# Nanobody variants against a putative Se/S carrier protein-like domain

The target is a putative Se/S carrier protein-like domain-containing protein from the Terrabacteria group.

Target sequence: MPLRKKPACVIAFSSTSAAMAAEACFQERGLPGRIIPLPREISEGCGLSWKADPKDEEALTKALDDAGIAYDRTYLVTI

Starting nanobody, numbered sequentially along the chain: QVQLQESGGGLVQAGGSLRLSCAASGSTSGLDMMGWYRQAPGKQRELVAAILDDGKPPYANSVKGRFTISRDNAANTVYLQMNSLKPEDTAVYYCNVIIYRGDFDYDQYWGQGTQVTVSS

The predicted pose of the binder on its target:
Amino acid sequence: MPLRKKPACVIAFSSTSAAMAAEACFQERGLPGRIIPLPREISEGCGLSWKADPKDEEALTKALDDAGIAYDRTYLVTI
Amino acid sequence: QVQLQESGGGLVQAGGSLRLSCAASGSTSGLDMMGWYRQAPGKQRELVAAILDDGKPPYANSVKGRFTISRDNAANTVYLQMNSLKPEDTAVYYCNVIIYRGDFDYDQYWGQGTQVTVSS
């Protein structure tokens, strides 16, 4: 059981439909990350979110903007 | 540490129904999301439906109104009722669970997959 922590980027979405559209978009474009439930520490957003390496945040948000997929905001967290 | 066992797949004619089951066993404390993905030949794996602690389950647009996800919390089992099946639903269906381990740490597990084939 790992106890180490490292930074992660978490993208919160305004709806589960947006989160699912984002997953499809990222997969189509070969972008990294995966769906997770919205972490309990994040108080706003829908129940689904995207977890990725912080270095990929710009590519991920650019892809969402290009596809017109709405997201709430990104969070940089230590995990 | 978590084992997933899918069942319920098979061959069915268009318009028919199937019910998939997935039982989670092992270290399931913190089980946060259970869901179903599918992968058709030559395509990427796509999320079909998921069930969370609260809120309405999300569904892929292609299955809304036809598929229903549900769970039995006592048995750590998730179900996918698939009605009005179409040949386009043909795929390997994978159970997926996400377990929250605290501090933004998540474990993800996949089942071995169950084949669903819908003939025209």

All structures and effects described here are computed predictions, with no laboratory measurement behind them.

## Lys56 to Glu and Asp103 to Gly

Changing the nanobody's Lys56 to Glu in CDR2 and Asp103 to Gly in CDR3 is predicted to destabilize the complex. Lys56 has no stable contact, but Asp103 forms a salt bridge with target Lys5, which glycine cannot supply. The mutant cannot be placed reliably on the target, so the cause is uncertain. The starting design remains the incumbent, the best so far.

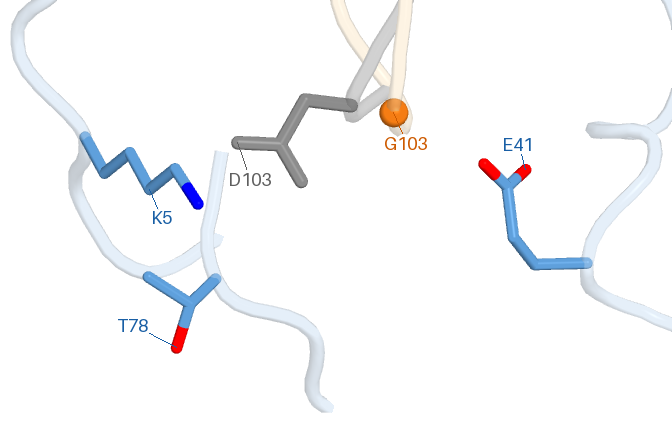
Asp103 to Gly, overlaid on the earlier pose near target Lys5, Glu41 and Thr78, with the old side chain gray, the new one orange and target residues blue. Here and below, any dashes link polar atoms that lie close in one sampled model; a bond that most other predictions lack is treated as absent in the text.

## Tyr59 to Phe, Ile98 to Thr and Tyr100 to Phe

Tyr59 to Phe in CDR2, with Ile98 to Thr and Tyr100 to Phe in CDR3, gives a poorer predicted binder. In the incumbent, Tyr59 grazes target Met20, Ile98 rests on target Pro37, and Tyr100 lies against target Arg40 while hydrogen bonding to Glu41. Losing a hydroxyl and some hydrophobic bulk could weaken the CDR3 contacts, though no dependable pose is available to show this.

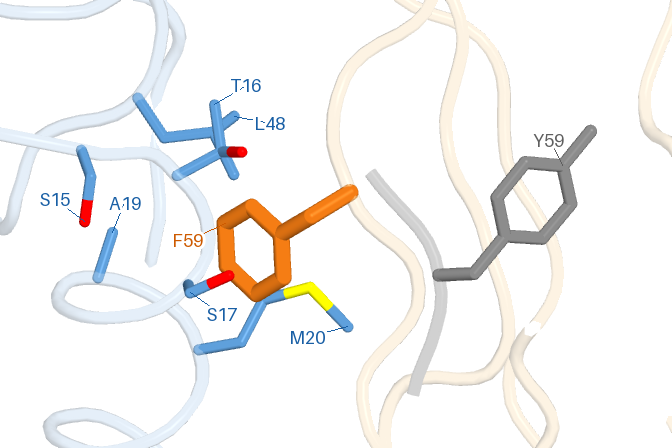
Tyr59 to Phe, overlaid on the earlier pose near target Thr16, Ser17 and Met20.

## Gly30 to Asn

Gly30 to Asn in CDR1 is predicted to stabilize the complex, and this mutant becomes the incumbent. Neither residue touches the target consistently, so the effect is presumably indirect. The nanobody's Phe104 exchanges target Ile79 for Val10 and gains a backbone hydrogen bond to target Lys51, while its Asp32 leaves target Pro37.

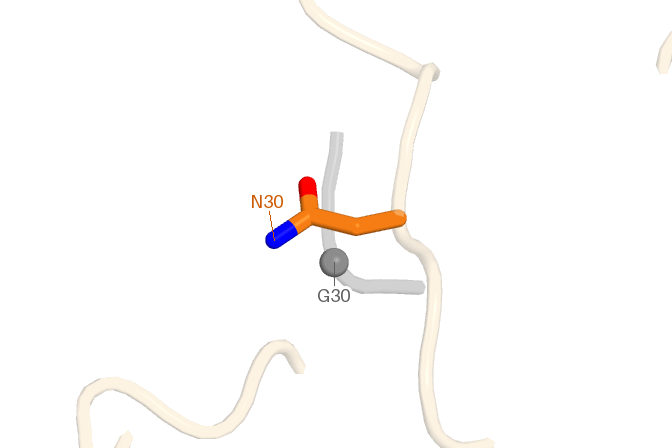
Gly30 to Asn, with no target residue close enough to be drawn.

## Pro58 to Met and Tyr100 to Ile

Predicted binding is far poorer with Pro58 to Met in CDR2 and Tyr100 to Ile in CDR3. The compact proline sits against target Thr16, Met20 and Leu48, where methionine may be too long. Isoleucine cannot reproduce the tyrosine's side-chain hydrogen bonding near target Glu41. Both explanations are tentative, since the mutant has no reliable pose.

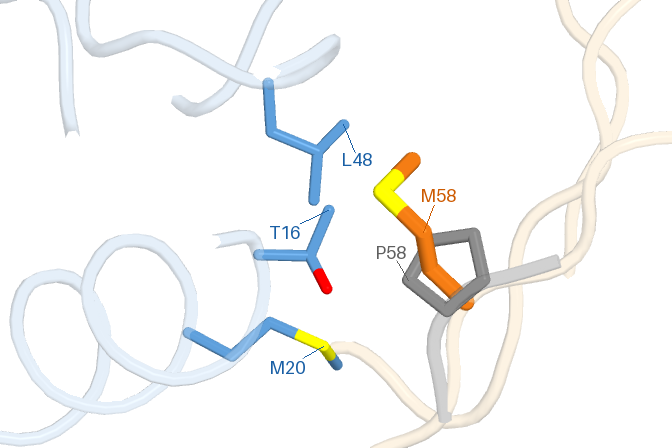
Pro58 to Met, overlaid on the earlier pose beside target Thr16, Met20 and Leu48.

## Asp103 to Trp and Phe104 to Met

Together, Asp103 to Trp and Phe104 to Met in CDR3 are predicted to destabilize the complex. Trp103 lies against target Glu41 and removes a close approach of like charges, but gives up the aspartate's backbone hydrogen bond there and its contact with target Lys5. Phe104 spans target Val10, Pro39, Glu41, Ile42 and Val77, whereas methionine reaches only Pro39 and Ile79. Poorer coverage of this largely hydrophobic patch may outweigh the electrostatic relief.

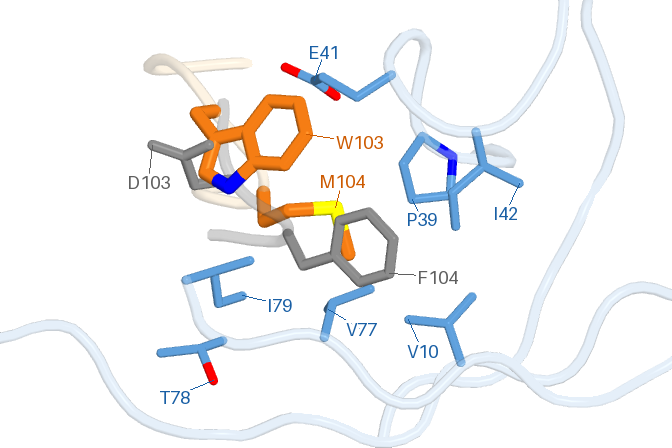
Phe104 to Met and Asp103 to Trp near target Pro39, Glu41, Ile42 and Ile79.

## Asp32 to Val, Asp53 to Tyr and Pro57 to Thr

A better predicted binder results from Asp32 to Val in CDR1 with Asp53 to Tyr and Pro57 to Thr in CDR2. Val32 settles onto target Pro37, which the aspartate only brushed. Tyr53 brings an idle position against target Pro37 and Arg40 and hydrogen bonds to the Leu38 backbone. Position 57 stays out of contact. Replacing carboxylates with less polar groups plausibly suits the proline ring, although the changes cannot be credited separately. All three are carried forward.

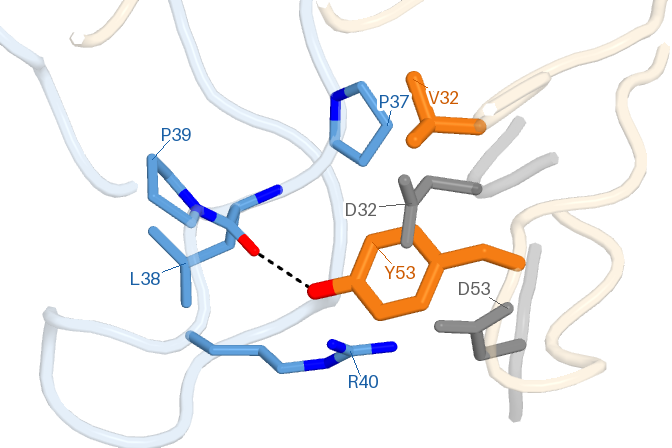
Asp53 to Tyr and Asp32 to Val beside target Pro37, Leu38 and Arg40.

## Tyr53 to Leu, Asp103 to Glu and Tyr106 to Leu

Combining Tyr53 to Leu in CDR2 with Asp103 to Glu and Tyr106 to Leu in CDR3 is predicted to destabilize the complex greatly. In the incumbent, Tyr106 contacts target Ile36 and Lys51, and Asp103 contacts target Ile79. The leucines lack aromatic surface, and Leu53 has no hydroxyl to offer the target's Leu38 backbone. These losses may matter, but the mutant's placement is too uncertain to tell.

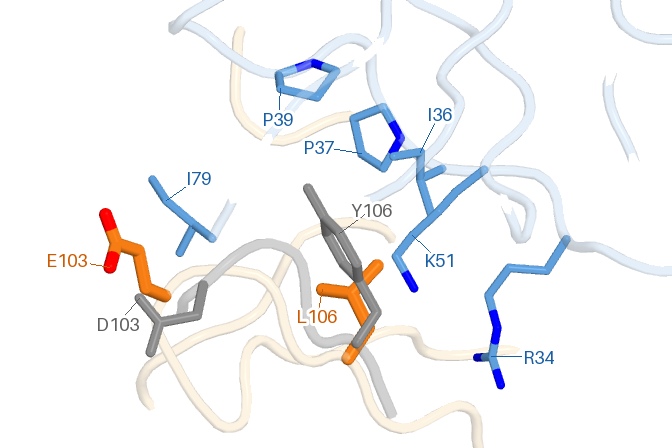
Tyr106 to Leu and Asp103 to Glu, overlaid on the earlier pose near target Ile36, Lys51 and Ile79.

## Ile98 to Trp and Asp103 to Ile

Ile98 to Trp and Asp103 to Ile, both in CDR3, make a better predicted binder and the new incumbent. The broad indole covers target Ile36 and Pro37, where isoleucine only skimmed Ile35 and Ile36. Residue 103 moves from target Ile79 to lie against Glu41, now without a repelling charge, and its backbone hydrogen bonds to target Lys5. The pose also shifts, and framework Leu47 takes over from Tyr37 in bonding to target Glu23, so the gain may be spread across the interface.

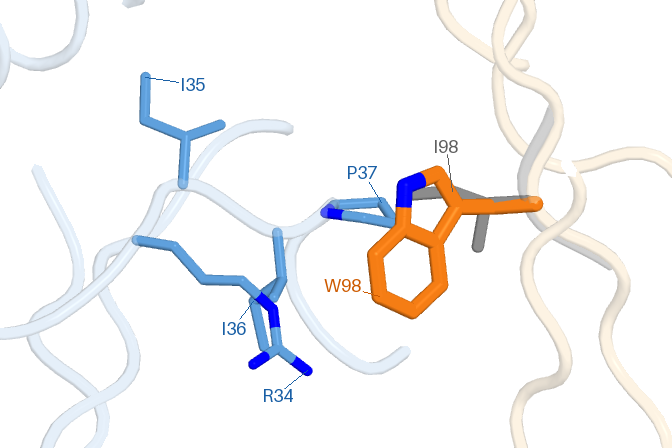
Ile98 to Trp beside target Arg34, Ile35, Ile36 and Pro37, with the old binder overlaid on the new pose.

## Tyr100 to Pro and Ile103 to Val

With Tyr100 to Pro and Ile103 to Val in CDR3, the mutant is a poorer predicted binder. Proline keeps neither the contact with target Arg40 nor the hydrogen bond to Glu41. Val103 touches target Pro39 and Glu41 but loses the backbone bond to Lys5. Neighboring Phe104 also releases target Glu41, suggesting that the loop is less well anchored there.

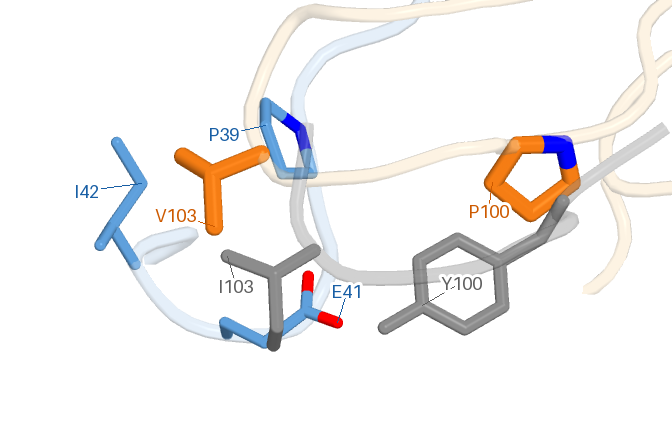
Ile103 to Val and Tyr100 to Pro near target Pro39, Glu41 and Ile42, with the old binder overlaid on the new pose.

## Tyr100 to Phe and Tyr106 to Lys

The CDR3 pair Tyr100 to Phe and Tyr106 to Lys is predicted to destabilize the complex severely. Phe100 still meets target Arg40 but no longer bonds to Glu41. Tyr106 lies on target Pro39 and Ile79 and hydrogen bonds to Glu41 and the Arg40 backbone, whereas lysine finds no lasting partner. The backbone bonds of nanobody residues 103 and 104 also disappear, so the tyrosines may help hold the whole loop in place.

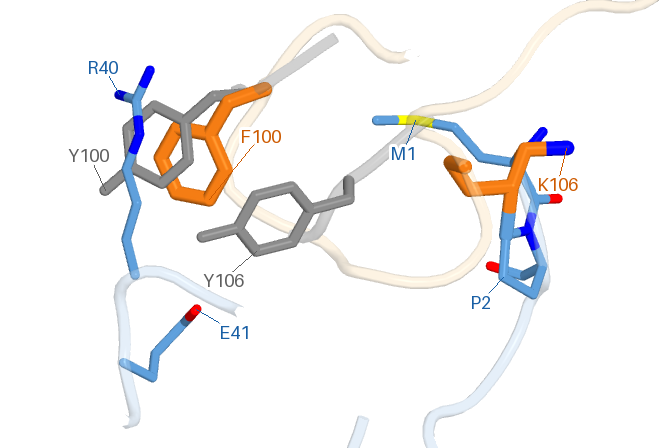
Tyr106 to Lys and Tyr100 to Phe near target Arg40 and Glu41, with the old binder overlaid on the new pose.

## Leu52 to Phe and Pro58 to Gly

In CDR2, Leu52 to Phe with Pro58 to Gly is predicted to stabilize the complex, and both changes are kept. Phe52 retains the leucine's contacts with target Gly47 and Leu48 and extends to Thr16 and Cys46. Gly58 largely vacates the proline's place against target Thr16, Met20 and Leu48, perhaps making room for the ring. The nanobody's Tyr53 and Asp54 now reach target Cys46, and its Ala60 reaches Met20.

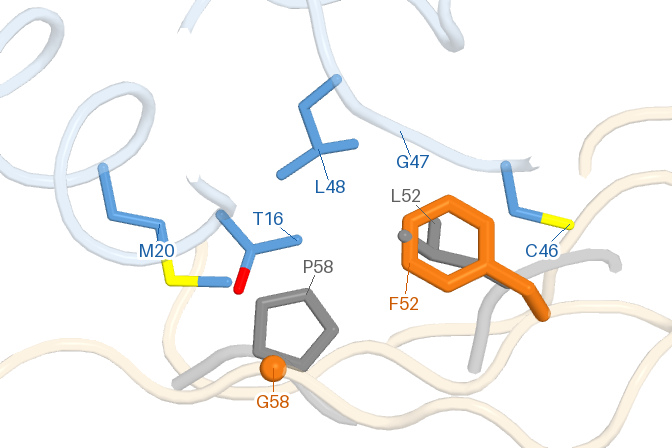
Leu52 to Phe and Pro58 to Gly against target Thr16, Met20, Cys46, Gly47 and Leu48.

## Gly58 to Arg and Tyr59 to Leu

Gly58 to Arg and Tyr59 to Leu in CDR2 yield a much poorer predicted binder. Arg58 contacts target Thr16 while Phe52 loses it, which suggests crowding. Leu59 lacks the tyrosine's backbone hydrogen bond to target Ser17, and framework Ala60 and Lys64 detach from target Met20 and Ser17, respectively.

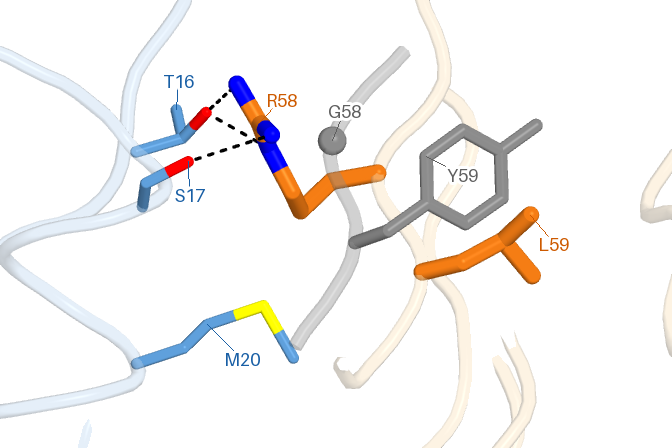
Gly58 to Arg and Tyr59 to Leu beside target Thr16, Ser17 and Met20.

## Phe52 to Tyr and Tyr106 to His

A large predicted destabilization follows Phe52 to Tyr in CDR2 and Tyr106 to His in CDR3. Tyr52 gains target Pro37 and hydrogen bonds to the Leu38 and Gly47 backbones, but leaves Thr16 and Leu48. His106 abandons the target's Pro39–Glu41 loop for Arg34 and Pro37. The new polar contacts apparently fail to compensate for those surrendered.

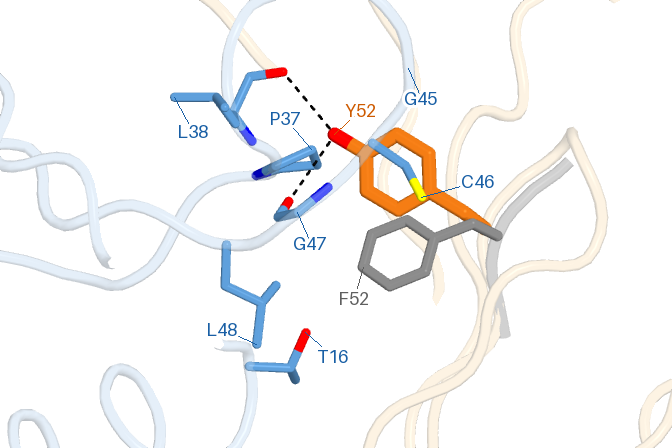
Phe52 to Tyr near target Thr16, Pro37, Leu38, Gly47 and Leu48.

## Phe104 to Arg

On its own, Phe104 to Arg in CDR3 is predicted to destabilize the complex. Arginine keeps the backbone bond to target Glu41 and the contact with Ile79, and adds contact with target Lys5 and a hydrogen bond to the Thr78 backbone. However, it leaves target Pro39, Ile42 and Val77. This isolated change suggests that covering that nonpolar surface is worth more than an added hydrogen bond.

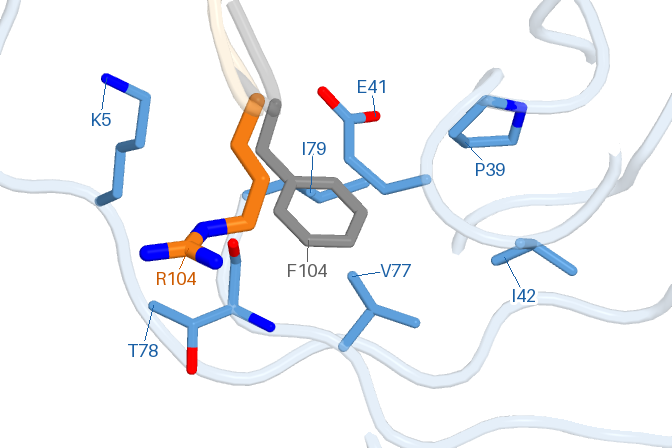
Phe104 to Arg among target Lys5, Pro39, Glu41, Ile42, Val77, Thr78 and Ile79.

## Phe52 to Ser and Tyr59 to Ala

The mutant carrying Phe52 to Ser and Tyr59 to Ala in CDR2 is a far poorer predicted binder. Serine only brushes target Cys46, leaving Thr16, Gly47 and Leu48 without the ring. Ala59 loses the backbone bond to target Ser17, and nanobody Leu47, Tyr53 and Ala60 also shed contacts. Removing both aromatics probably leaves this side of the interface underfilled.

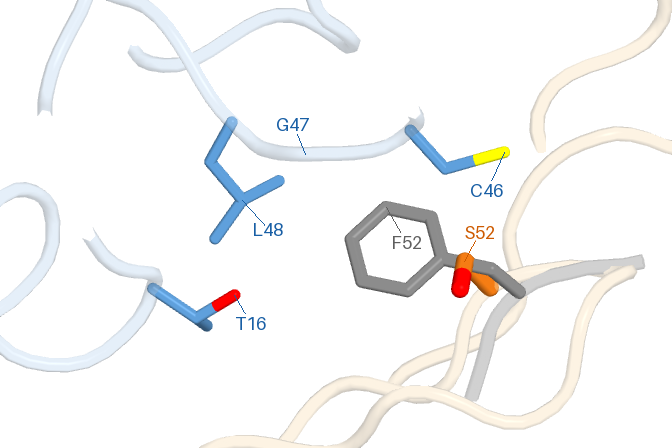
Phe52 to Ser beside target Thr16, Cys46, Gly47 and Leu48.

## Tyr59 to Phe, Ile103 to His and Phe104 to Asn

Tyr59 to Phe in CDR2, joined by Ile103 to His and Phe104 to Asn in CDR3, is predicted to destabilize the complex strongly. Phe59 and His103 preserve their backbone bonds to target Ser17 and Lys5, respectively. Asn104, like arginine, bonds to the target's Thr78 backbone but forfeits Pro39, Ile42 and Val77. That loss is a likely contributor, as is the parting of Tyr106 from target Glu41.

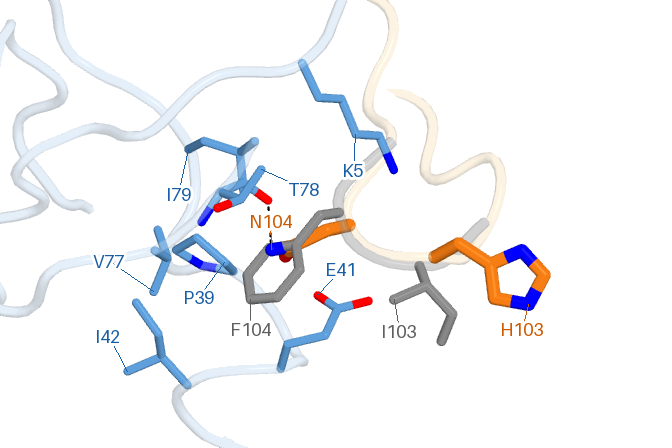
Phe104 to Asn and Ile103 to His near target Lys5, Glu41, Ile42, Val77 and Thr78.

## Asp54 to Pro and Tyr100 to Arg

Asp54 to Pro in CDR2 and Tyr100 to Arg in CDR3 produce a much poorer predicted binder. Arg100 replaces the hydrogen bond to target Glu41 with a salt bridge, but puts a positive charge beside target Arg40, which may cancel the benefit. Pro54 loses the aspartate's contact with target Cys46, and Tyr53 withdraws too, perhaps because proline reshapes the loop.

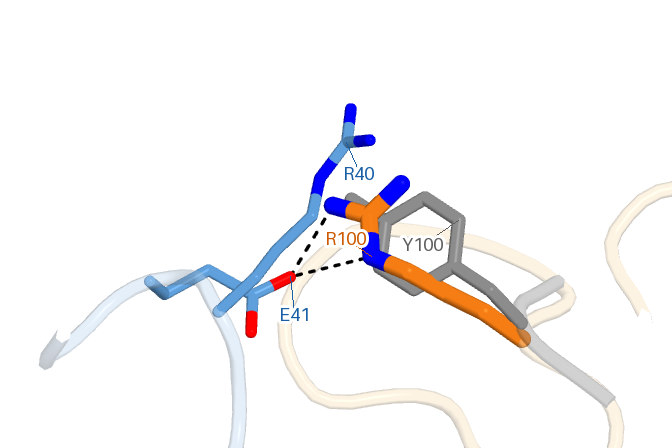
Tyr100 to Arg beside target Arg40 and Glu41.

## Lys56 to Phe and Gly58 to Ser

Lys56 to Phe and Gly58 to Ser in CDR2 are predicted to destabilize the complex substantially. Phenylalanine cannot replace the lysine's hydrogen bond to the target's Cys46 backbone, and serine adds a polar group where glycine just skirts target Thr16 and Met20. No trustworthy pose emerges, so neither explanation can be checked.

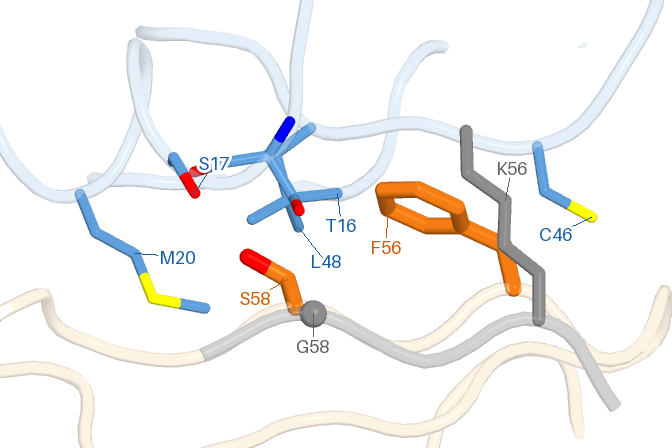
Lys56 to Phe and Gly58 to Ser, overlaid on the earlier pose near target Thr16, Met20 and Cys46.

## The resulting design and the target's preferences

The best design overall carries Gly30 to Asn, Asp32 to Val, Leu52 to Phe, Asp53 to Tyr, Pro57 to Thr, Pro58 to Gly, Ile98 to Trp and Asp103 to Ile. It is a far better predicted binder than the starting nanobody, with a confidently modelled interface.

Final sequence: QVQLQESGGGLVQAGGSLRLSCAASGSTSNLVMMGWYRQAPGKQRELVAAIFYDGKTGYANSVKGRFTISRDNAANTVYLQMNSLKPEDTAVYYCNVWIYRGIFDYDQYWGQGTQVTVSS

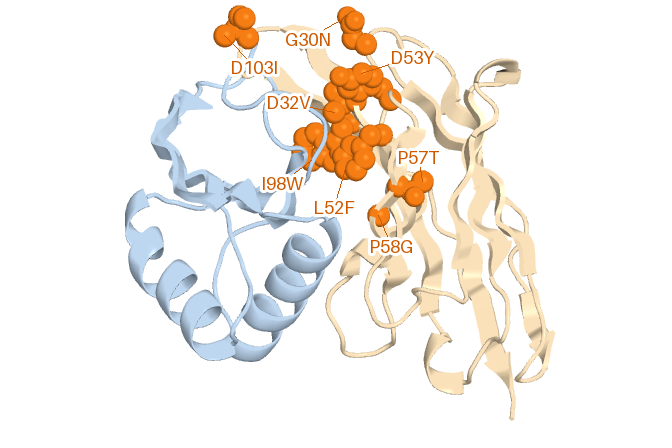
The whole final complex, with the target pale blue, the binder pale orange and side chains that differ from the start as orange spheres.

In CDR3, the predictions favor aromatic side chains. Phe104 has the most direct support, covering target Pro39, Ile42, Val77 and Ile79. Tyr100 and Tyr106 combine packing with hydrogen bonds to target Glu41, and uncharged Ile103 holds target Lys5 through its backbone. Trp98 covers target Ile36 and Pro37, joined at Pro37 by Val32 and Met33 of CDR1.

In CDR2, they favor a nonpolar ring at 52 over target Thr16 and Cys46–Leu48, paired with glycine at 58. Tyr53, Asp54 and Lys56 meet target Cys46, and the Tyr59 backbone bonds to Ser17. Framework Leu47 and Ala60 cover target Met20, while Gln44 and Arg45 engage Gln27.

The predictions disfavor polar or non-aromatic residues at 104, polar residues at 52, long side chains at 58, and replacing Tyr100 or Tyr106, even with a positive charge that could pair with target Glu41. Apart from Phe104 to Arg, these cautions rest on combined changes. Repeatedly, a new hydrogen bond or salt bridge fails to rescue a mutant that gives up established packing.